Our starting design is a nanobody of 124 residues: EVQLVESGGGLVKPGGSLRLSCAASGFDPGPVVHAWFRQAPGKEREFVSAIANDPEWEYADSVKGRFTISRDNAKNSLYLQMNSLRAEDTAVYYCAAKKWEQEPPGSQNNGLYWGQGTLVTVSS

Its target is a polymerase beta nucleotidyltransferase domain-containing protein from Bacteroidota: MQPDLNKLLDLEKLIPLLENHQVNKAYLFGSILNENFDSNTSDFDFLVEIDEADPLVKGELLISLWDKLESLTNRKVDLLTPESLTNPILKKSIDANKMKIYDRSGAEVFD

Predicted starting complex, target first:
């Protein structure tokens, strides 16, 4: 039974949060996408692309985003970036089982 | 195992100074961003300062000119020198890090770490 994402994620707060952290694309993966998800105890797993080349600023944004996502979801959050996926087995598993939840280019199409 | 432990918090009068330390352990060699964040009563945690490979650093506008971030690589320690303290600087100060070489199998932190916090109170 897939959980109702609108109940688990406050999209009215999530989207501005991602925009304020220079996120280009964001995905969910892991147990939230399948029947193993426990809405009371399971972690949220995010994969985010941040449009920032300076490692100092990117690190700052990732630390801040992680904090804000845990506050928003009120549970433990794992926050990955594409460049952190150096384990090819893990990368293949995530790429096969992720769901896109935000795309900045899609927002620009509506403008 | 990566750990961040803050120290140096306390009570200080307005205009005073305090130096916070963050002992880091368990970090492999490689690129890392260290940062200080703070959380005042009733507010969200906010960015204070960050430092990366020398000589890059950044400060929040509210602390520029008063706070100085530094790192001692030999001791694996991060510091925040806070001068000209004001009542609005009262907060729990947290050390944080983003480690860019994240290869440990089973790691759930993706190179992201927080300390437990140290309380700074600026009051007459």
């Amino acid at each position: 039974m897939q959980p109702d994402l609108n109940k688990l994620l406050d999209l009215e707060k999530l989207i501005p949060l991602l925009e304020n952290h220079q996120v280009n694309k964001a995905y969910l993966f892991g147990s939230i996408l399948n029947e193993n998800f426990d809405s009371n105890t399971s972690d949220f797993d995010f994969l985010v692309e941040i449009d920032e080349a300076d490692p100092l600023v990117k690190g700052e944004l990732l630390i801040s985003l992680w904090d804000k996502l845990e506050s928003l979801t009120n549970r433990k959050v794992d926050l990955l970036t594409p460049e952190s996926l150096t384990n090819p087995i893990l990368k293949k598993s995530i790429d096969a089982n992720k769901m896109k939840i935000y795309d900045r280019s899609g927002a620009e199409v509506f403008d | 195992e990566v750990q961040l432990v803050e120290s140096g918090g306390g009570l200080v009068k307005p205009g005073g100074s305090l130096r916070l330390s963050c002992a880091a352990s368990g970090f492999d060699p490689g690129p890392v961003v260290h940062a200080w964040f703070r959380q005042a009563p009733g507010k969200e945690r906010e960015f204070v300062s960050a430092i990366a490979n020398d000589p890059e650093w950044e400060y929040a506008d509210s602390v520029k000119g008063r706070f100085t971030i530094s790192r001692d690589n030999a001791k694996n320690s991060l510091y925040l020198q806070m001068n000209s303290l004001r009542a609005e600087d009262t907060a729990v100060y947290y050390c944080a890090a983003k480690k860019w070489e994240q290869e440990p199998p089973g790691s759930q932190n993706n190179g992201l770490y927080w300390g437990q916090g140290t309380l700074v109170t600026v009051s007459s």

Every structure and binding effect here is a prediction, not an experimental finding. Numbering runs sequentially along each chain, without an antibody scheme.

The nanobody sits against a target helix. Its framework residues Phe37 and Trp114, with Ala96, Lys98 and Leu112 from the CDR3 loop, gather around the target's Ile63. Nearby, its Glu44 and Arg45 form salt bridges with the target's Lys68 and Asp67, respectively. Over in CDR2, Glu56 lies near the target's Asp54, and Glu58 near the target's Glu60. Each round makes swaps in the binder, working from the current lead, our best design so far.

## Round 1: Positions 57, 58 and 110

We swap Trp57 to Arg, Glu58 to Met and Asn110 to Pro, and predicted binding is greatly diminished. The variant has no reliable placement on the target. Asn110 had hydrogen-bonded to the backbone of the target's Leu79, which proline's side chain cannot do, but we can't separate that from the CDR2 changes.

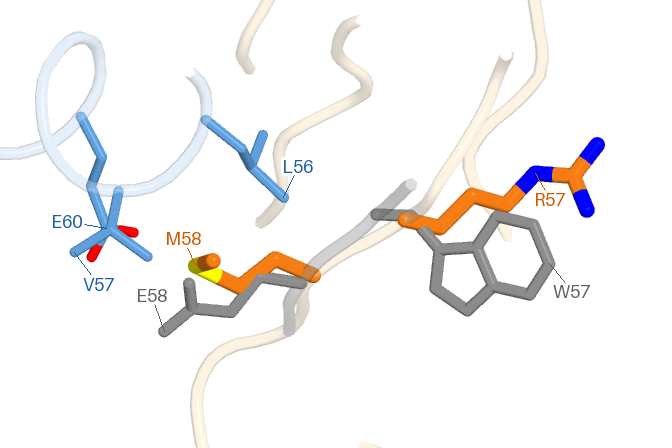
Glu58 to Met and Trp57 to Arg are overlaid on the earlier pose near target Leu56, Val57 and Glu60, with old side chains gray, new ones orange and target residues blue. Here and below, any dashes link polar atoms that lie close in one sampled model; the discussion ignores those that don't recur across predictions.

## Round 2: Positions 50, 57, 58 and 113

Combining Ala50 to Val, Trp57 to Asn, Glu58 to Asp and Tyr113 to Asp is likely a large setback. No dependable complex emerges. The binder's Trp57 and Tyr113 only grazed the target, so lost contacts explain little. Perhaps these aromatic rings help support the nanobody's own loops.

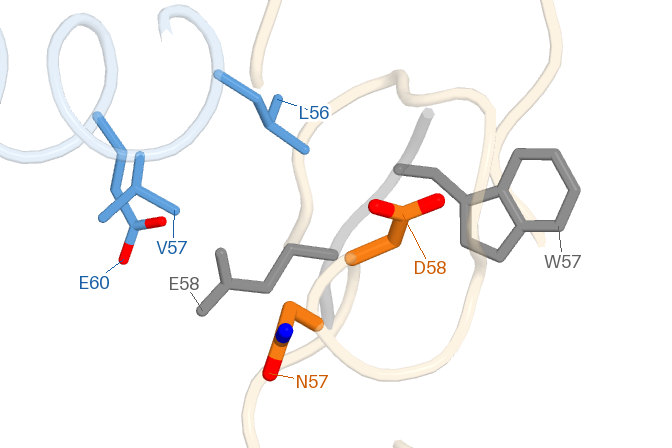
Glu58 to Asp and Trp57 to Asn are overlaid on the earlier pose beside target Leu56, Val57 and Glu60.

## Round 3: Positions 58, 96 and 112

Grafting Glu58 to Lys, Ala96 to Met and Leu112 to Glu onto the current lead sharply loosens its predicted grip. The pose becomes uncertain. Leu112 had nestled among the target's Leu62, Ile63, Trp66 and Leu79, and burying a charge in such a greasy patch is plausibly costly. Methionine may also crowd the target's Ile63.

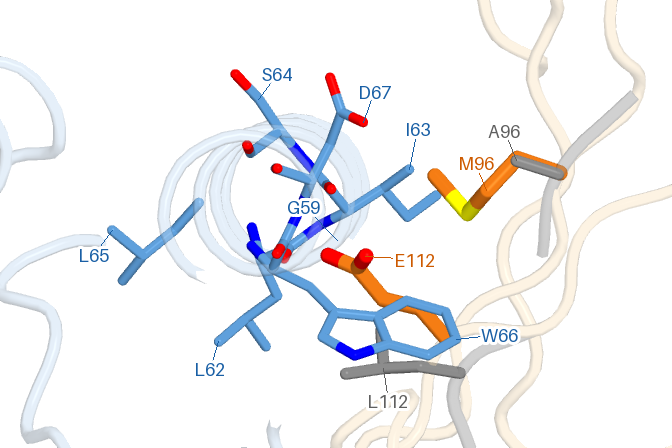
Leu112 to Glu and Ala96 to Met are overlaid on the earlier pose near target Leu62, Ile63 and Trp66.

## Round 4: Positions 33, 51, 97 and 112

With Val33 to Ile, Ile51 to Met, Ala97 to Leu and Leu112 to Val, the modelled grip loosens greatly. We have no trustworthy arrangement to inspect. All these swaps stay hydrophobic, so shape may be the issue: valine at 112, for instance, reaches less far toward the target helix. We keep the starting design.

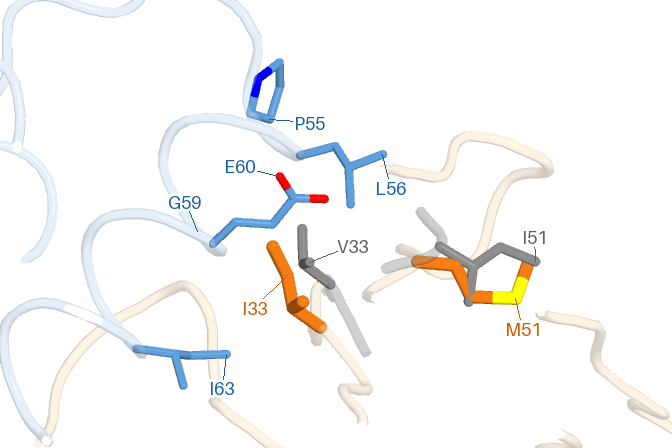
Val33 to Ile and Ile51 to Met appear with target Leu56, Gly59 and Ile63.

## Round 5: Positions 58 and 98

The variant with Glu58 to Asp and Lys98 to Leu is predicted to bind more tightly than the current lead. Leucine keeps lysine's contacts with the target's Leu62 and Ile63 and reaches Trp66, probably suiting that nonpolar surface better than a charge does. Asp58 rests against the target's Glu60, still acid beside acid, while the binder's Glu44 loses its salt bridge. Neither swap is isolated here, and both carry forward.

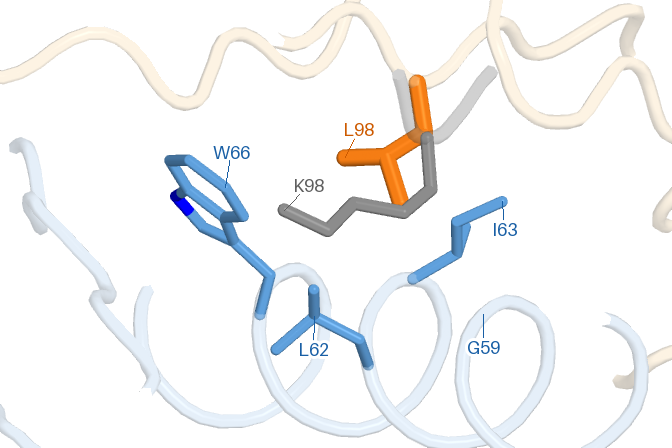
Lys98 to Leu appears with target Gly59, Leu62, Ile63 and Trp66.

## Round 6: Positions 51, 105 and 112

Next come Ile51 to His, Pro105 to Leu and Leu112 to Ile, and computed binding falls steeply. No convincing pose is found. Isoleucine may fit the target's Ile63 and Trp66 less well than leucine, or histidine may disturb the nanobody's own packing.

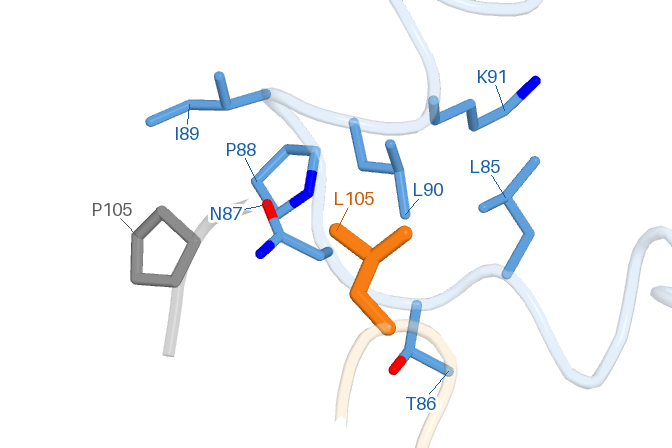
Pro105 to Leu is overlaid on the earlier pose near target Asn87, Pro88 and Leu90.

## Round 7: Positions 50, 100, 108 and 110

The set Ala50 to His, Trp100 to Leu, Gln108 to Thr and Asn110 to Phe is likely a major setback. The variant's placement is unresolved. In the current lead, Gln108 and Asn110 both hydrogen-bond to the target's Ser84, and little Ala50 sits against the target's Glu60. Lost bonds or crowding could each contribute.

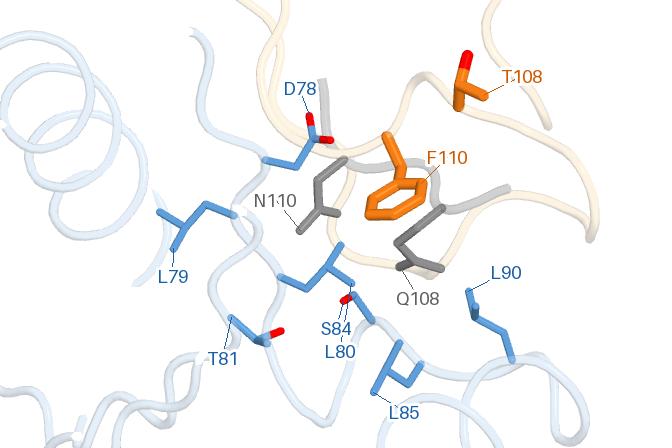
Asn110 to Phe and Gln108 to Thr appear with target Leu79, Leu80 and Ser84.

## Round 8: Positions 102 and 105

Grafting Gln102 to Pro and Pro105 to Asp onto the current lead leaves its predicted grip about the same. Neither position holds a lasting target contact before or after, which may explain the tolerance. We keep neither swap.

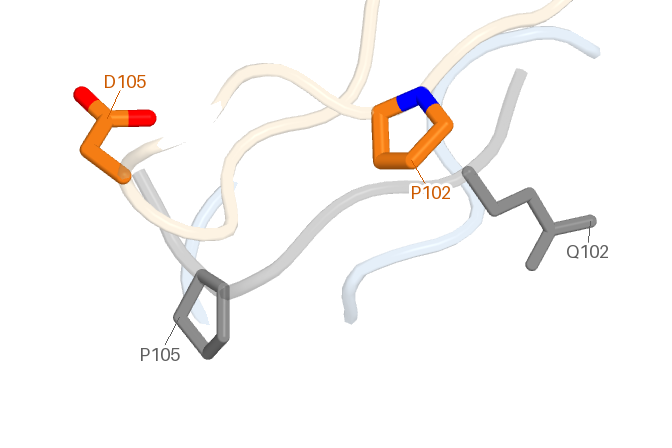
Pro105 to Asp and Gln102 to Pro appear with the old binder overlaid on the new pose and no target residue in range.

## Round 9: Positions 51, 58 and 108

With Ile51 to Val, Asp58 to Leu and Gln108 to Val, the computed grip loosens. Leu58 removes a like-charge pairing and lies against the target's Leu56, Val57 and Glu60. But Val108 gives up glutamine's hydrogen bond to the target's Ser84 backbone and its contact with Leu90, and the binder's Ala50 also loses contact. Those losses may outweigh any gain.

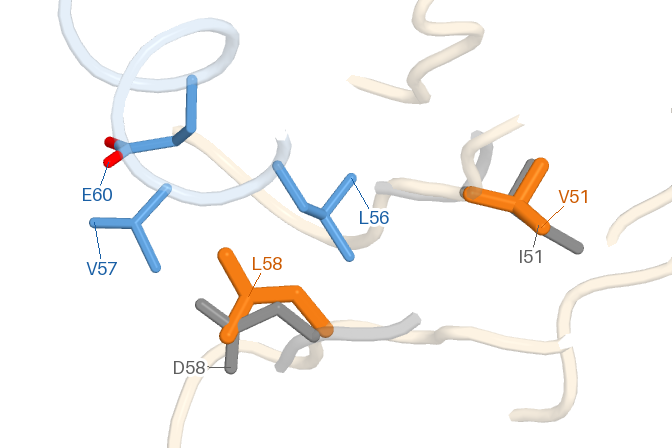
Asp58 to Leu and Ile51 to Val appear with target Leu56, Val57 and Glu60.

## Round 10: Positions 33, 98, 104 and 110

The variant with Val33 to Met, Leu98 to Tyr, Pro104 to His and Asn110 to Ile is expected to bind less tightly than the current lead. Met33 touches more of the helix, Tyr98 keeps leucine's partners, and His104 stays clear. Ile110 loses hydrogen bonds to the target's Leu79 and Ser84, though extra bulk against the helix could equally be responsible.

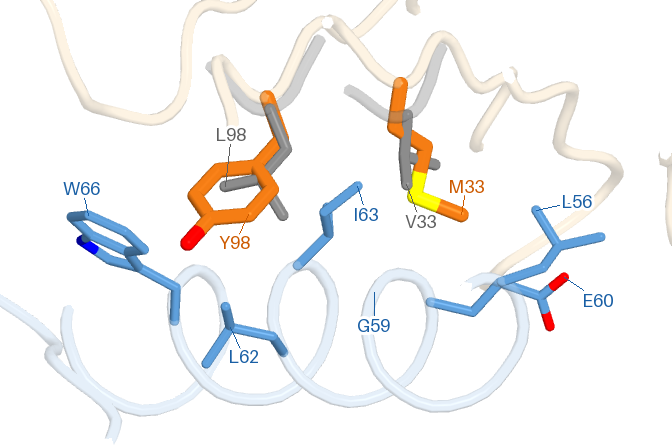
Leu98 to Tyr and Val33 to Met appear with target Leu56, Leu62, Ile63 and Trp66.

## Round 11: Positions 58, 105, 110 and 112

We swap Asp58 to Ser, Pro105 to Thr, Asn110 to Leu and Leu112 to Tyr, and predicted binding is diminished. Asn110's hydrogen bonds go, yet Ser58 bonds to the target's Glu60, and Tyr112 to the target's Leu79 backbone. The contacts don't readily explain this result.

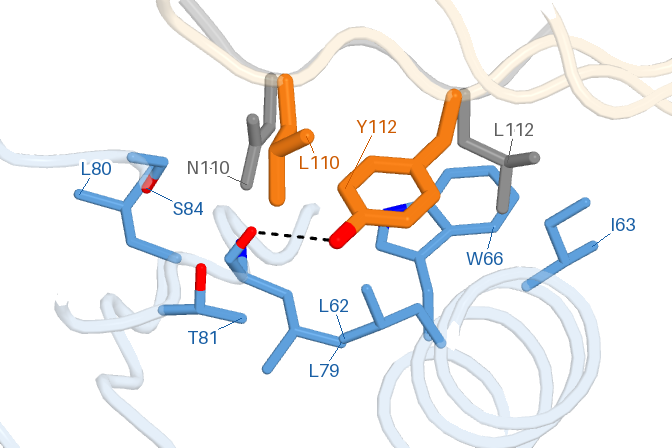
Asn110 to Leu and Leu112 to Tyr appear with target Ile63, Trp66, Leu79 and Ser84.

## Round 12: Positions 56, 57 and 110

Together, Glu56 to Arg, Trp57 to Thr and Asn110 to Arg are likely an improvement. Where glutamate faced a like charge, Arg56 forms a salt bridge with the target's Asp54 and leans on its Leu56. Thr57 only skims the target, and Arg110 loses asparagine's hydrogen bonds without finding a steady partner. The charge reversal is a plausible but unproven cause. All three swaps carry forward.

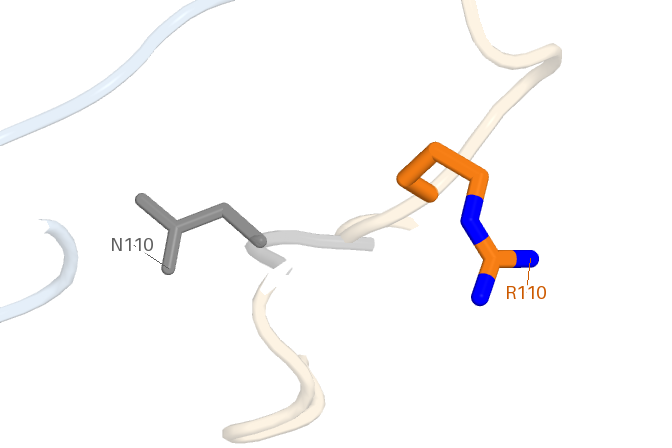
Asn110 to Arg appears with the old binder overlaid on the new pose and no target residue in range.

## Round 13: Positions 58 and 107

Grafting Asp58 to Glu and Ser107 to Asp onto the current lead loosens its modelled grip. The longer acid keeps its charge near the target's Glu60, but neither it nor the binder's Ala50 fits against that residue any more. Asp107 makes no steady contact. The lost packing may matter more than a new salt bridge from Arg110 to the target's Asp78.

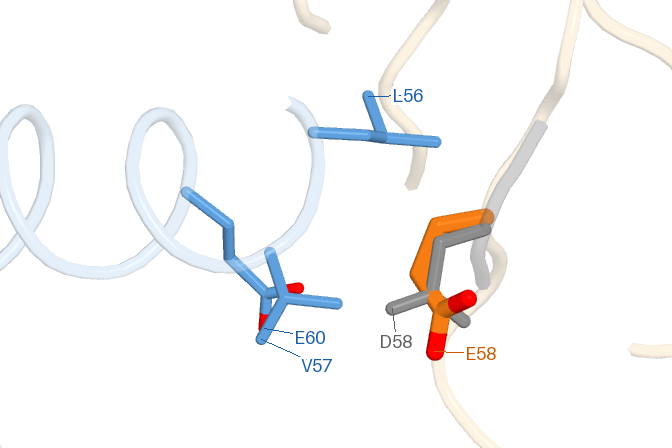
Asp58 to Glu appears with target Leu56, Val57 and Glu60.

## Round 14: Positions 58 and 109

With Asp58 to Lys and Asn109 to Gly, the predicted grip loosens. That happens even though Lys58 forms a salt bridge with the target's Glu60. The binder's Ala50 again loses its contact there, and glycine may make CDR3 floppier. An attractive charge pair doesn't guarantee a better design.

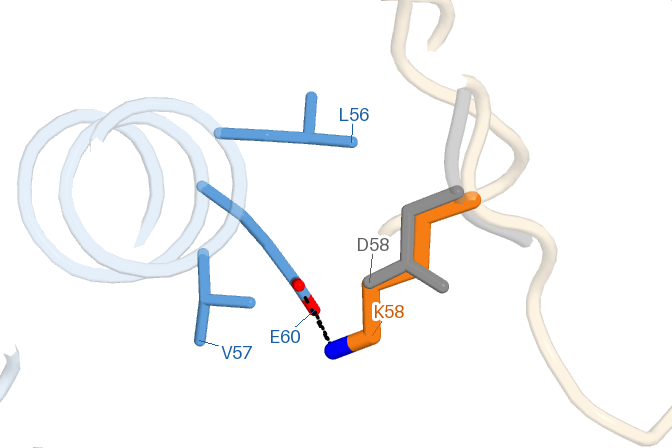
Asp58 to Lys appears with target Leu56, Val57 and Glu60.

## Round 15: Positions 101 and 102

The variant with Glu101 to Tyr and Gln102 to Pro is predicted to bind about as tightly as the current lead. Tyrosine gains contact with the target's Glu83, while proline forfeits hydrogen bonds to the target's backbone at Ser84 and Leu85. These effects may cancel, and neither swap stays.

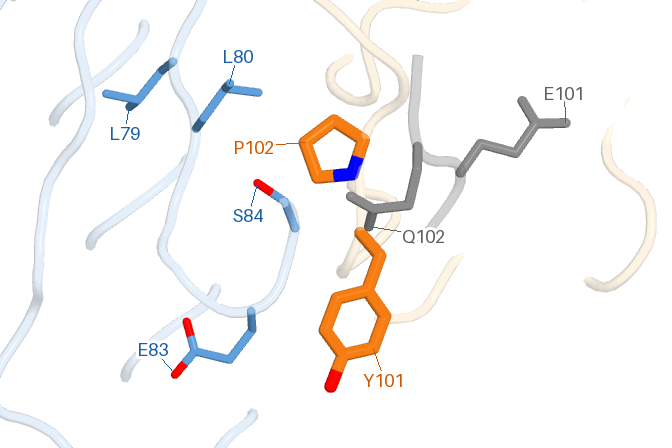
Gln102 to Pro and Glu101 to Tyr appear near target Glu83 and Ser84, with the old binder overlaid on the new pose.

## Round 16: Positions 105 and 109

We swap Pro105 to Asp and Asn109 to Leu, and computed binding is roughly preserved. Proline's contacts with the target's Phe29 and Leu90 disappear, and neither new side chain finds a partner. The pose shifts and the binder's Trp100 meets the target's Ser84, perhaps compensating. The current lead stands.

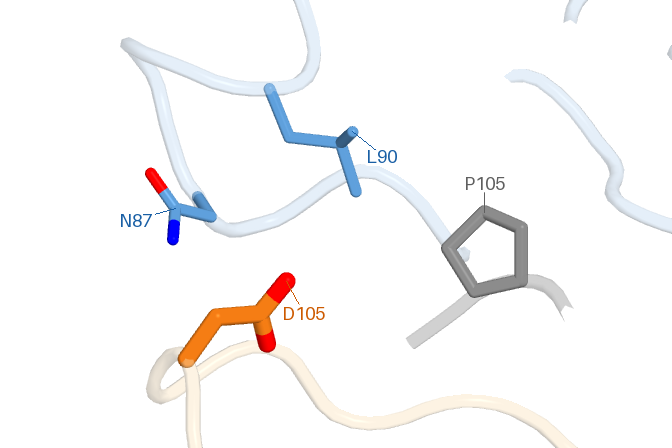
Pro105 to Asp appears near target Asn87 and Leu90, with the old binder overlaid on the new pose.

## Round 17: Positions 33, 100, 103 and 109

Combining Val33 to Leu, Trp100 to Leu, Glu103 to Pro and Asn109 to Leu is likely an improvement. Leu33 settles against the target's Gly59, where the missing side chain leaves room. The other new residues touch the target lightly at most, but the binder's Gln102 now reaches the target's Trp66 and Leu80, suggesting a reshaped CDR3. We can't apportion the credit, and all four carry forward.

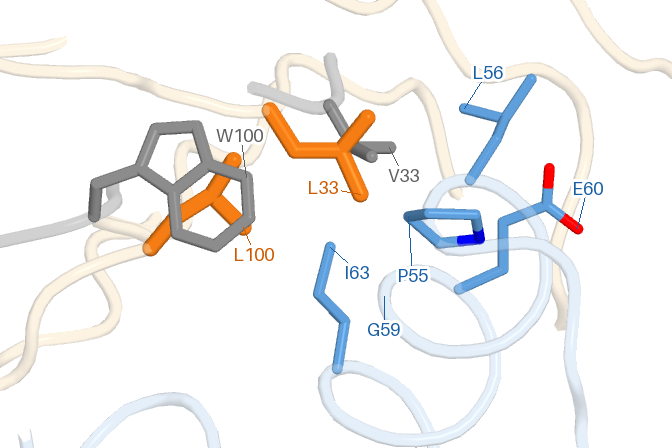
Val33 to Leu and Trp100 to Leu appear with target Leu56, Gly59 and Ile63.

## Round 18: Positions 105 and 111

With Pro105 to Gly and Gly111 to Gln, the expected grip loosens. Glycine trades proline's contacts with the target's Phe29, Leu80 and Leu90 for a backbone hydrogen bond to Asn87, while Gln111 only brushes the target. The pose shifts, and Leu98 loses the target's Gly59, Leu62 and Trp66. New hydrogen bonds apparently don't repay the lost packing.

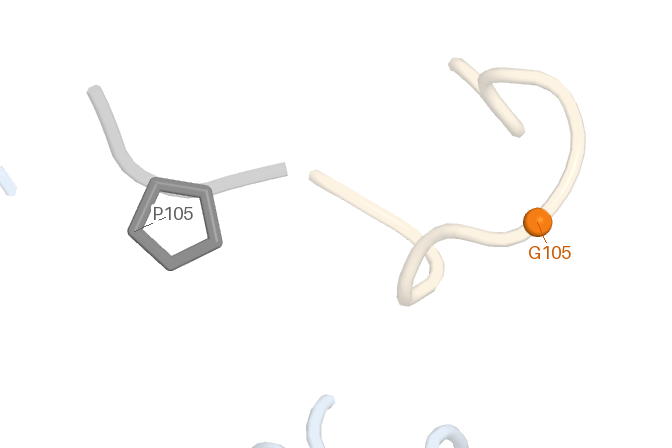
Pro105 to Gly appears with the old binder overlaid on the new pose and no target residue in range.

## What this target wants

The best design combines the swaps from rounds 5, 12 and 17: EVQLVESGGGLVKPGGSLRLSCAASGFDPGPVLHAWFRQAPGKEREFVSAIANDPRTDYADSVKGRFTISRDNAKNSLYLQMNSLRAEDTAVYYCAALKLEQPPPGSQLRGLYWGQGTLVTVSS

It is predicted to be far better than the start, with a confidently modelled interface.

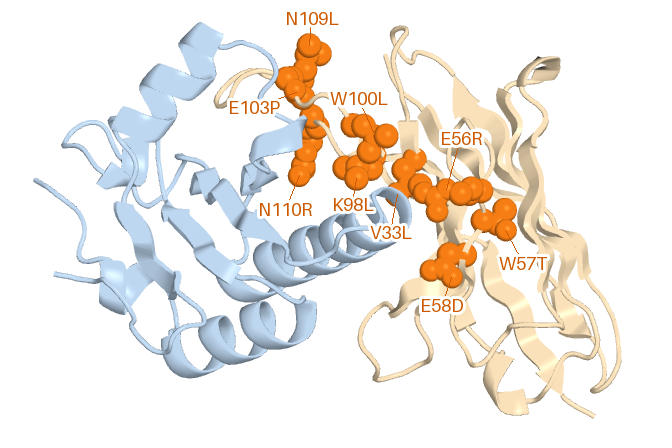
The whole final complex shows the target in pale blue, the binder in pale orange and side chains changed from the start as orange spheres.

The predictions favor a hydrophobic core, with the binder's Phe37, Leu98, Leu112 and Trp114 covering the target helix around Ile63 and Trp66. Leu33 extends that cover to the target's Gly59, and Pro105 meets the target's Phe29, Leu80 and Leu90. Around the edge, they favor arginines at binder positions 45, 56 and 110, paired with the target's Asp67, Asp54 and Glu70. Facing the target's Glu60, they retain compact Ala50 and Asp58, despite the like charge.

They argue against longer side chains at binder position 58 and against loop changes that pull Leu98 from its partners. Every variant replacing Leu112 also fares worse. Those swaps always come with others, so the evidence is indirect, but the predictions favor leaving that leucine in place.